# Editing a minibinder against an Arthrobacter EthD family reductase

The target was an EthD family reductase from an unclassified Arthrobacter, possibly just one domain of the protein. The site in question comprised several beta strands and a neighbouring loop.

Target sequence: MHTLVVLYGHPLDHDAFRRHYRDVHLPLVRNIPGIRAFRQSQRLSSPEGQAPFFALFEADFDDEPAMQEAMTTAEGQLANADIPNFASGGVTVFTYGT

Starting minibinder, 79 residues: SVEVERLTEEEIAEFLRKQGLEEVAEKFLEAVKEGILYNYVLVKIGNAVYIFAKTSNGSIPLIQIKDGKHVIFVLKLKQ

Predicted starting complex, target first:
């Protein structure tokens, strides 16, 4: 199994981020072929102040080639292209195998 | 730039000890030994180090380490 992780920095407008993510971005992500499971949260907390990221997304794939194939599809490219429309705090992306 | 390292639980614990975080290292190893934490990885982002791990209840602990300080996050993930 191979996991894709997306960390979102704190956007300028939290409510705008949440609305676009729910109504536009997640539907695009759900169209991506080969996702075995995904998880997300916009409720990061820290006992010592503001959390370093605003939101987290993870997706599982069968293996690294399956993940790379998914990202090269039209659906994967559309989801990637949508990120600047809501992620004013930026993104950090990494992957790992399990 | 982002660097990802798949380390053993012992290598992660040693890294934590070198940061002066021995109690965190011991709790991490205990949680792994008991099957509470799994799918752990070390990620370097700029001058900070992060440890990602899943829990048996579907939450993901995120540990940030910067300048010898740590912050532990608990994420409630939804499908």
């Amino acid at each position: 199994m191979h996991t894709l992780v997306v960390l979102y920095g704190h956007p300028l407008d939290h409510d705008a981020f949440r609305r676009h993510y729910r109504d536009v971005h997640l539907p695009l992500v759900r169209n991506i072929p080969g996702i075995r499971a995904f998880r997300q949260s916009q409720r990061l907390s820290s006992p010592e102040g503001q959390a370093p990221f605003f939101a987290l997304f993870e997706a599982d794939f069968d293996d690294e080639p399956a993940m790379q194939e998914a990202m090269t599809t039209a659906e994967g490219q559309l989801a990637n292209a949508d990120i600047p429309n809501f992620a004013s705090g930026g993104v950090t992306v990494f992957t790992y195998g399990t | 730039s982002v660097e990802v390292e798949r380390l053993t639980e012992e290598e992660i614990a040693e890294f934590l000890r070198k940061q002066g975080l021995e109690e965190v290292a011991e709790k991490f190893l205990e949680a792994v030994k008991e099957g509470i934490l799994y799918n752990y990885v070390l990620v370097k982002i700029g001058n900070a180090v992060y440890i990602f791990a899943k829990t048996s209840n579907g939450s993901i602990p995120l540990i940030q380490i910067k300048d010898g300080k740590h912050v532990i996050f608990v994420l409630k993930l939804k499908q």

All structures and outcomes here were model predictions, untested by experiment. The starting design had no reliable binding pose. Each trial edited the best design so far, the incumbent, which changed only when beaten.

## The binder's central strands

Trial 1 was V43Y, which I'd call a predicted loser for binding. Neither valine nor the larger tyrosine on the binder's second strand gave a credible pose, so contacts could not explain the loss.

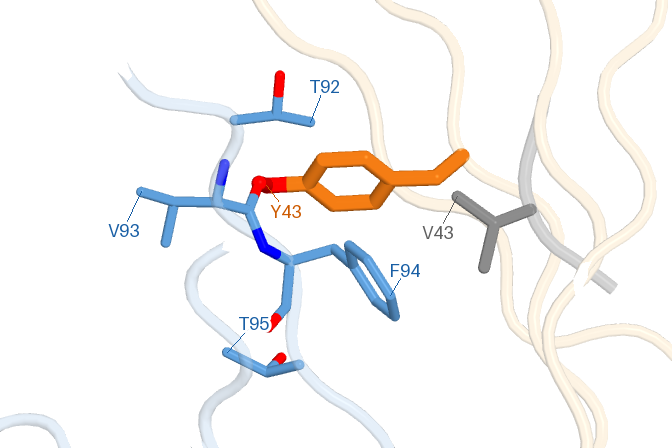
Binder edit V43Y near target Thr92, Val93, Phe94 and Tyr96's neighbour Thr95, with the old side chain gray, the new one orange and target residues blue. These views use one predicted model apiece and draw its polar contacts as dashes; the text counts only contacts that most of the models share.

Trial 2 examined F52L, F73R and L77I, and the computed result was a loss relative to the incumbent. These edits removed aromatic rings from the third and fifth strands and reshaped a loop residue, but docking remained uncertain and the cause unclear.

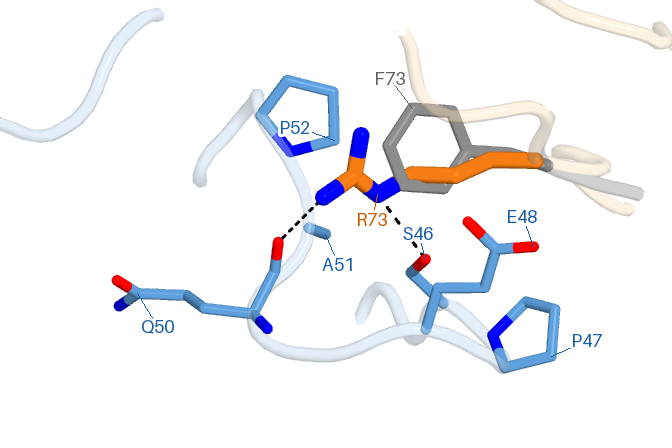
F73R near target Ser46, Glu48 and Pro52, with the old binder overlaid on the new pose.

In trial 3, incorporating F52W and K54Q boosted predicted affinity, and a defined pose appeared. On the binder's third strand, Trp52 packed against target Val5, Leu7, Leu56, Phe94 and Tyr96 and hydrogen-bonded to Glu58. Binder Gln54 hydrogen-bonded to target Tyr96. Tryptophan plausibly suited this patch because it offers both a broad hydrophobic ring and an NH donor, although the edits were not tested separately. Both were kept.

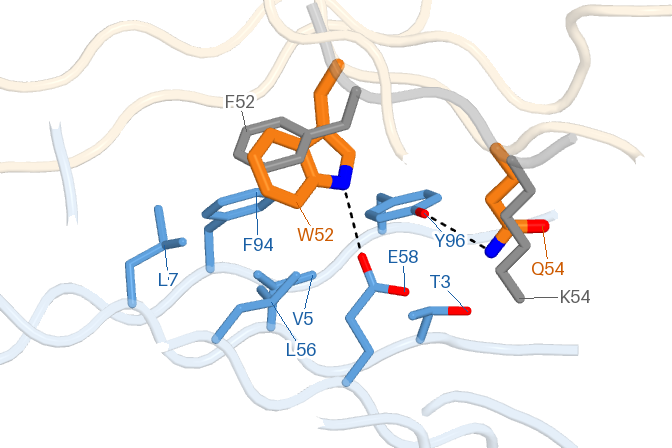
F52W and K54Q among target Val5, Leu7, Leu56, Glu58, Phe94 and Tyr96.

## The fifth strand and the target loop

In trial 4, adding I72M made modelled binding much weaker. Binder Ile72 had only grazed target Ser46, Pro47 and Glu48, yet methionine left no reliable pose. Such light contacts hardly explained that; perhaps the beta-branched isoleucine had supported the strand itself.

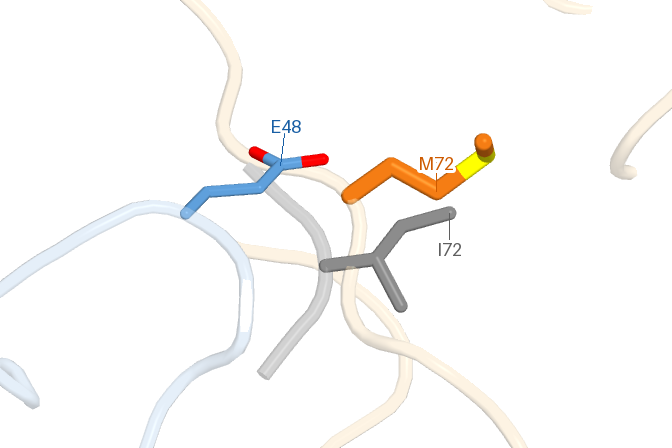
I72M near target Glu48, overlaid on the incumbent's pose.

With trial 5's F73L and V74N, the target was predicted to be held far more weakly. Binder Phe73 had rested against target Ser46, Ala51 and Pro52, while Val74 brushed Ser45 and Pro47. The pose became uncertain, possibly through loss of the ring or because asparagine favors strands less than valine does.

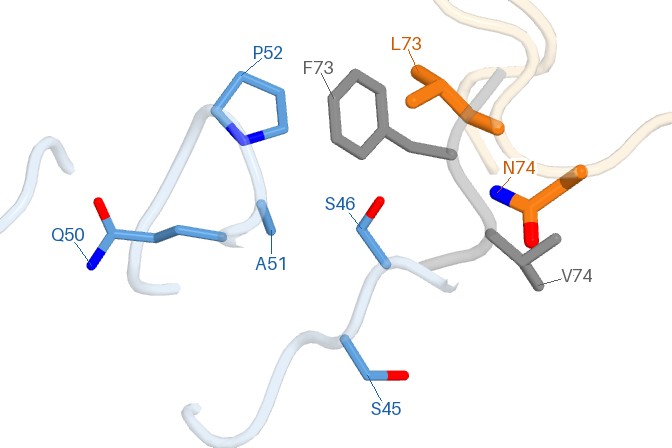
F73L and V74N near target Ser45, Ser46, Ala51 and Pro52, overlaid on the incumbent's pose.

Trial 6 combined R6K and V71K, which I'd call a big predicted winner. On the binder's first strand, Arg6 had hydrogen-bonded to the backbone of target Gly97, which Lys6 merely skimmed. Lys71 also touched target Glu48 more lightly than Val71 had, though its charge might have complemented the acid.

Elsewhere, binder Gln54 lost its bond to target Tyr96, binder Asn39 gained a backbone hydrogen bond to that tyrosine, and binder Val74 paired backbones with target Ser45. The gain may therefore have reflected a repositioned binder. Both lysines stayed.

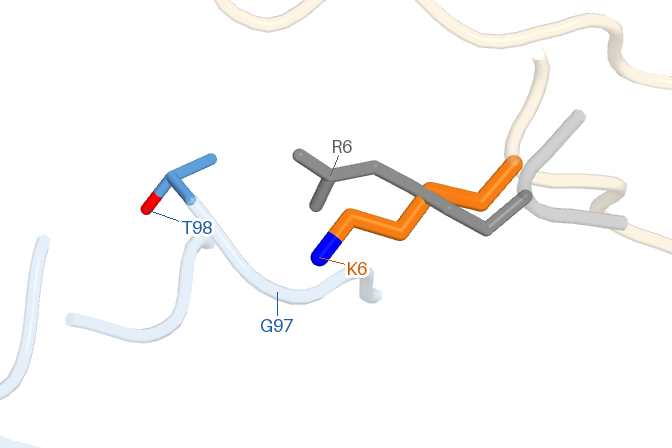
R6K beside target Gly97 and Thr98.

## The binder's loops and neighbouring strands

Trial 7 examined N39K and L77M, both in binder loops, and the modelled result was a loss. Lys39 still lay against target Thr98 but lacked Asn39's backbone bond to Tyr96. Met77 extended Leu77's contact with target Leu56 to Arg39, Gln40 and Ser41, and binder Gln54 regained its bond to target Tyr96. Wider contact alone was evidently not enough.

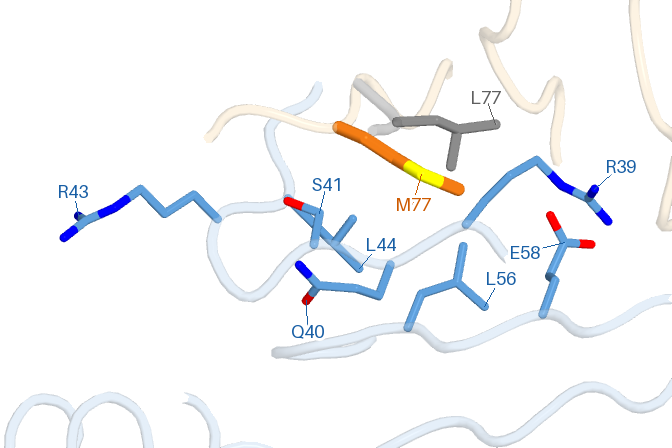
L77M near target Arg39, Gln40, Ser41 and Leu56.

In trial 8, incorporating V41K and F73M sharply reduced predicted affinity. Binder Val41, on the second strand, had packed against target Tyr96, and Phe73 against Ser46, Ala51 and Pro52. No dependable pose survived. Either a charge at a hydrophobic contact or the missing ring could have been responsible.

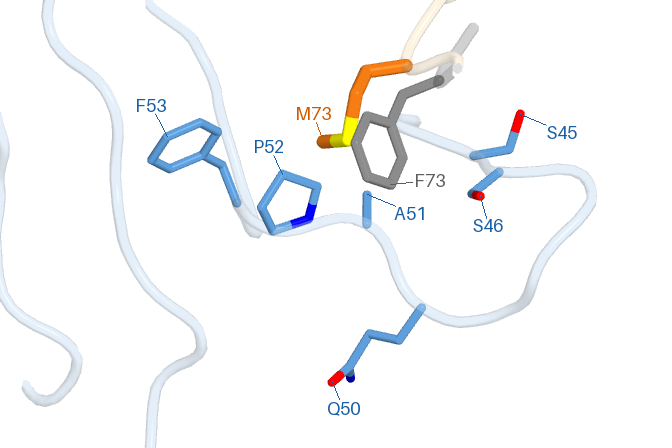
F73M near target Ser46, Ala51 and Pro52, overlaid on the incumbent's pose.

In trial 9, adding P61E made computed binding tighter, and the edit was kept. Neither residue at this fourth-strand position consistently touched the target. Proline lacks the backbone NH used in strand pairing, so replacing it may have improved the binder's sheet. Binder Gln54 bonded to target Tyr96 again, binder Ile60 met target Glu58, and binder Leu77 packed against target Gln40. The backbone bonds gained in trial 6 disappeared.

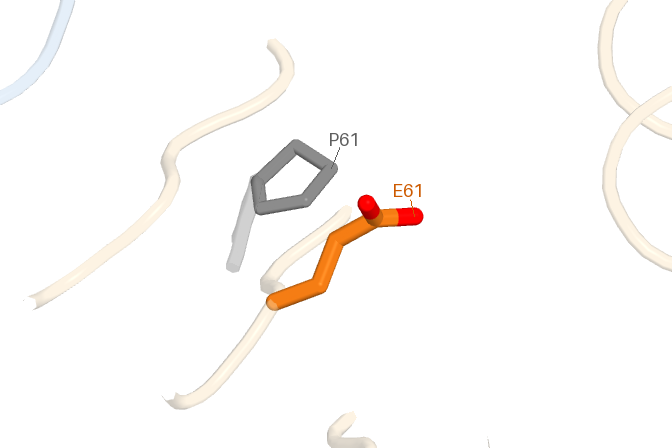
P61E, with no target residue close enough to draw.

With trial 10's K71R, L77V and K78R, the target was expected to be held much more weakly. Binder Lys71 had by now settled against target Glu48, whereas arginine only grazed Glu48 and Gln50. The shorter Val77 retained target Arg39, Gln40 and Ser41 but lost Leu56, perhaps a costly hydrophobic contact to give up. Binder Arg78 preserved Lys78's backbone pairing with target Gln40.

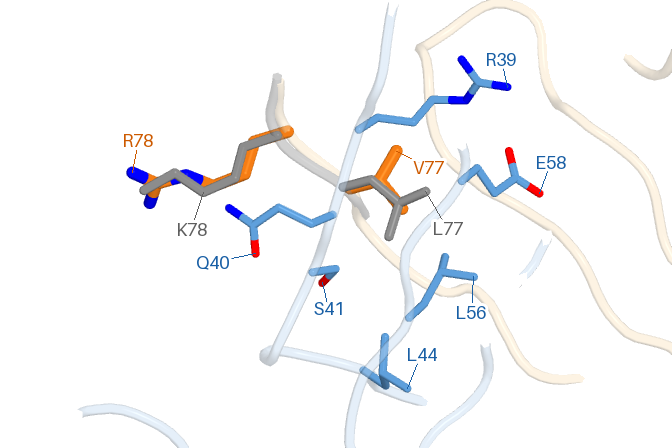
L77V and K78R near target Arg39, Gln40, Ser41 and Leu56.

Trial 11 brought Q54M, K71Q and L77V, which I'd call a heavy predicted loser. Binder Met54 gave up the hydrogen bond to target Tyr96 and only brushed Arg39 and Glu58. Neutral Gln71 made little contact with target Glu48, and Val77 packed against Arg39 alone. Binder Phe73 picked up target Gln50, but with all three edited positions loosening, no single culprit stood out.

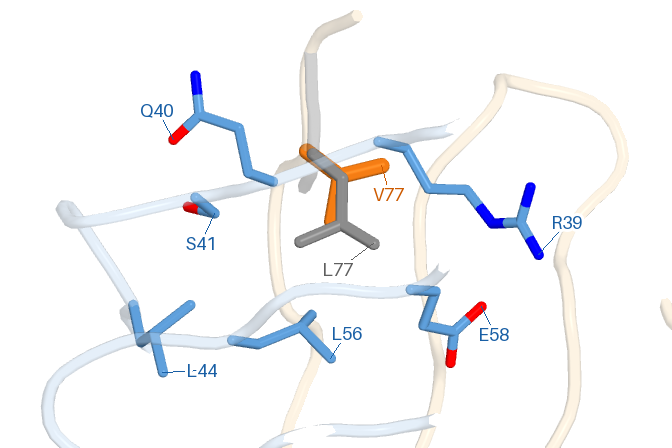
L77V near target Arg39, Gln40, Ser41 and Leu56.

## Around the rim of the interface

Trial 12 examined V2T and F73A, and the prediction was a large loss. Binder Val2, on the first strand, had packed against target Thr92 and Phe94, which the more polar threonine touched only lightly, along with Val93. Ala73 just reached target Ser45 and Pro52, where phenylalanine had covered Ser46, Glu48, Ala51 and Pro52. A new bond from binder Lys71 to the backbone of target Gln50 apparently did not offset the lost packing.

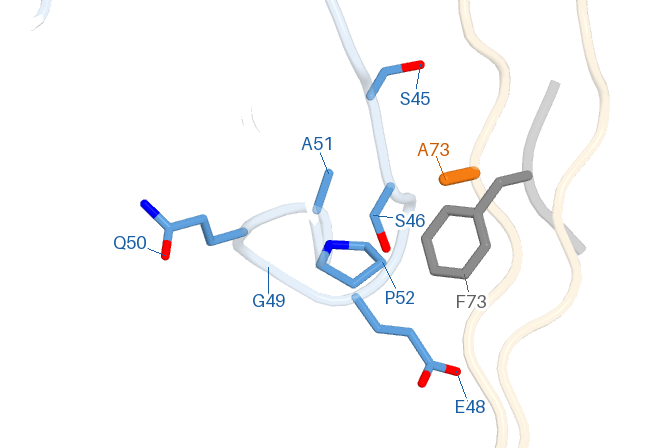
F73A near target Ser46, Glu48, Ala51 and Pro52.

In trial 13, incorporating K18E, Q64E and F73H raised predicted affinity. Binder His73 gave up packing with target Glu48 and Ala51 but kept Ser46 and Pro52, and added a hydrogen bond to Ser46. A polar ring plausibly suited this partly polar loop, though the credit could not be isolated.

Position 18, in the binder's first helix, had no lasting target contact before or after, and Glu64 on the fourth strand skimmed target Pro52 as glutamine had. Binder Ile45 gained target Phe53, while binder Leu77 lost target Ser41. All three edits were carried forward.

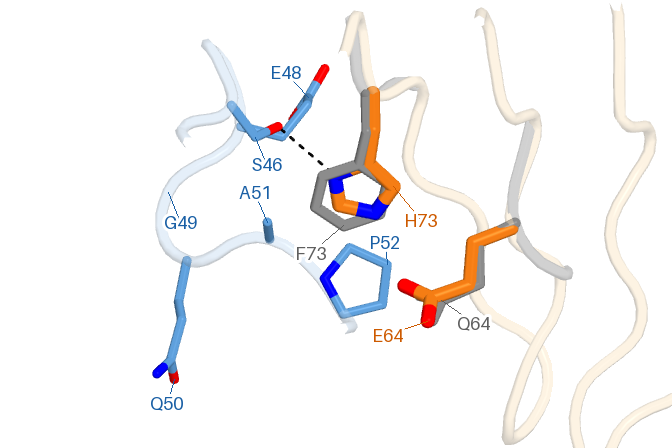
F73H and Q64E near target Ser46, Glu48, Ala51 and Pro52.

In trial 14, adding Y50E, L62I and H73T made modelled binding far weaker. Binder Tyr50, on the third strand, had packed against target Pro52 and Phe53, with Leu62 lightly touching both. Removing the tyrosine and histidine rings probably stripped support from the target loop, and no convincing pose remained.

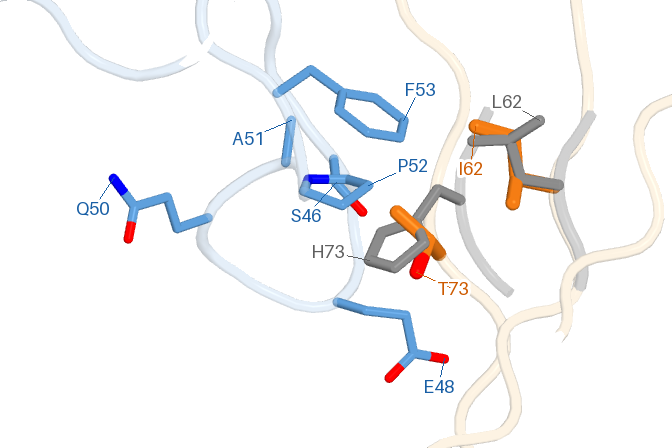
H73T and L62I near target Ser46, Pro52 and Phe53, overlaid on the incumbent's pose.

With trial 15's K6T and L77I, the predicted hold on the target was much weaker. Binder Thr6 lost lysine's light contact with target Gly97, and Ile77 kept Gln40 and Leu56 but lost Arg39. Binder Ile45 and Trp52 also left target Phe53, and binder Tyr50 left target Pro52. Although binder Leu62 and Leu75 gained packing on target Phe53 and Leu44 respectively, the shifted fit seemed poorer.

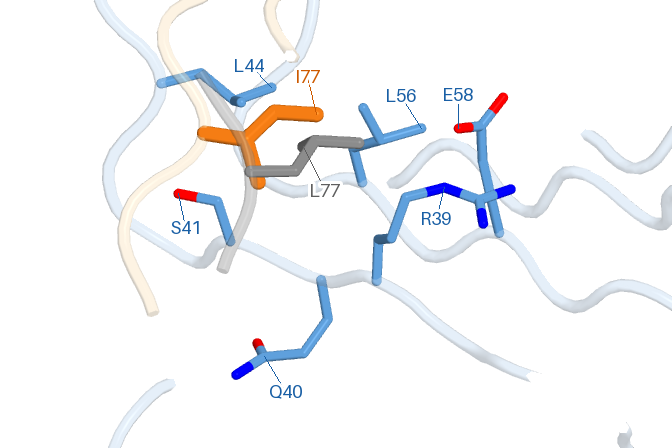
L77I near target Arg39, Gln40 and Leu56.

Trial 16 combined E64D, V74R and K78E, which I'd call a major predicted loser. The shorter binder Asp64 lost touch with target Pro52, and Arg74 brushed Ser45 but no longer Pro47. Binder Glu78 kept the backbone pairing with target Gln40 and added another hydrogen bond to it, while binder Trp52 lost target Phe53. These modest changes did not clearly explain so large a drop.

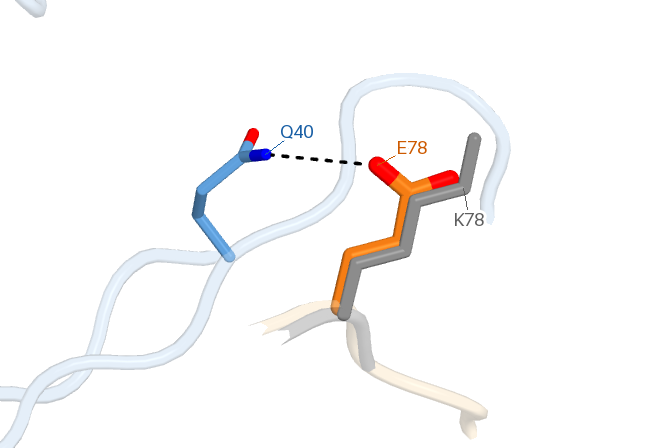
K78E beside target Gln40.

## What the target wanted from a binder

The best design came from trial 13 and carried R6K, K18E, F52W, K54Q, P61E, Q64E, V71K and F73H. It had a confidently modelled interface and was predicted to bind far better than the start.

Final sequence: SVEVEKLTEEEIAEFLREQGLEEVAEKFLEAVKEGILYNYVLVKIGNAVYIWAQTSNGSIELIEIKDGKHKIHVLKLKQ

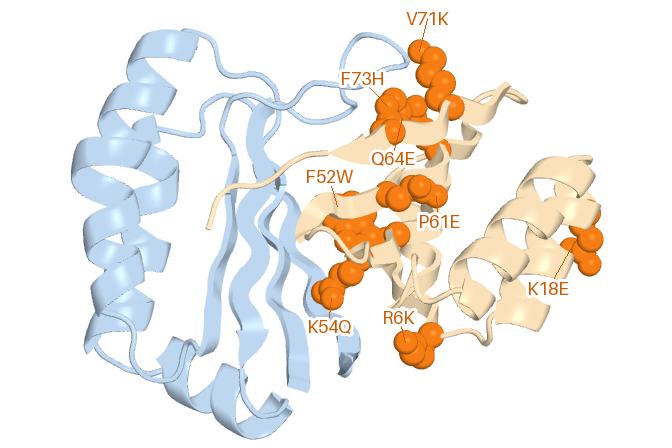
The final complex, with the target pale blue, the binder pale orange and side chains changed from the start as orange spheres.

The predictions favored a hydrophobic centre, with binder Trp52 covering target Val5, Leu7, Phe53, Leu56, Phe94 and Tyr96 while hydrogen-bonding to Glu58. Around it, binder Val2, Val4, Val41, Val43 and Ile45 laid compact nonpolar side chains on the target's strand from Thr92 to Tyr96, and binder Gln54 offered Tyr96 a polar partner.

Along the target loop, they favored rings at binder positions 50 and 73, tyrosine against Pro52 and Phe53 and histidine against Ser46 and Pro52, plus Lys71 beside target Glu48. At the other edge, binder Leu77 fitted against target Arg39, Gln40 and Leu56, while position 78 paired with Gln40 through its backbone.

The clearest things to avoid, each isolated by a single edit, were proline at binder position 61 and methionine at 72. Variants with a non-aromatic residue at 73, a replacement for Leu77 or Val74, or a charge at 41 or 50 also fared worse in the models, though always alongside other edits.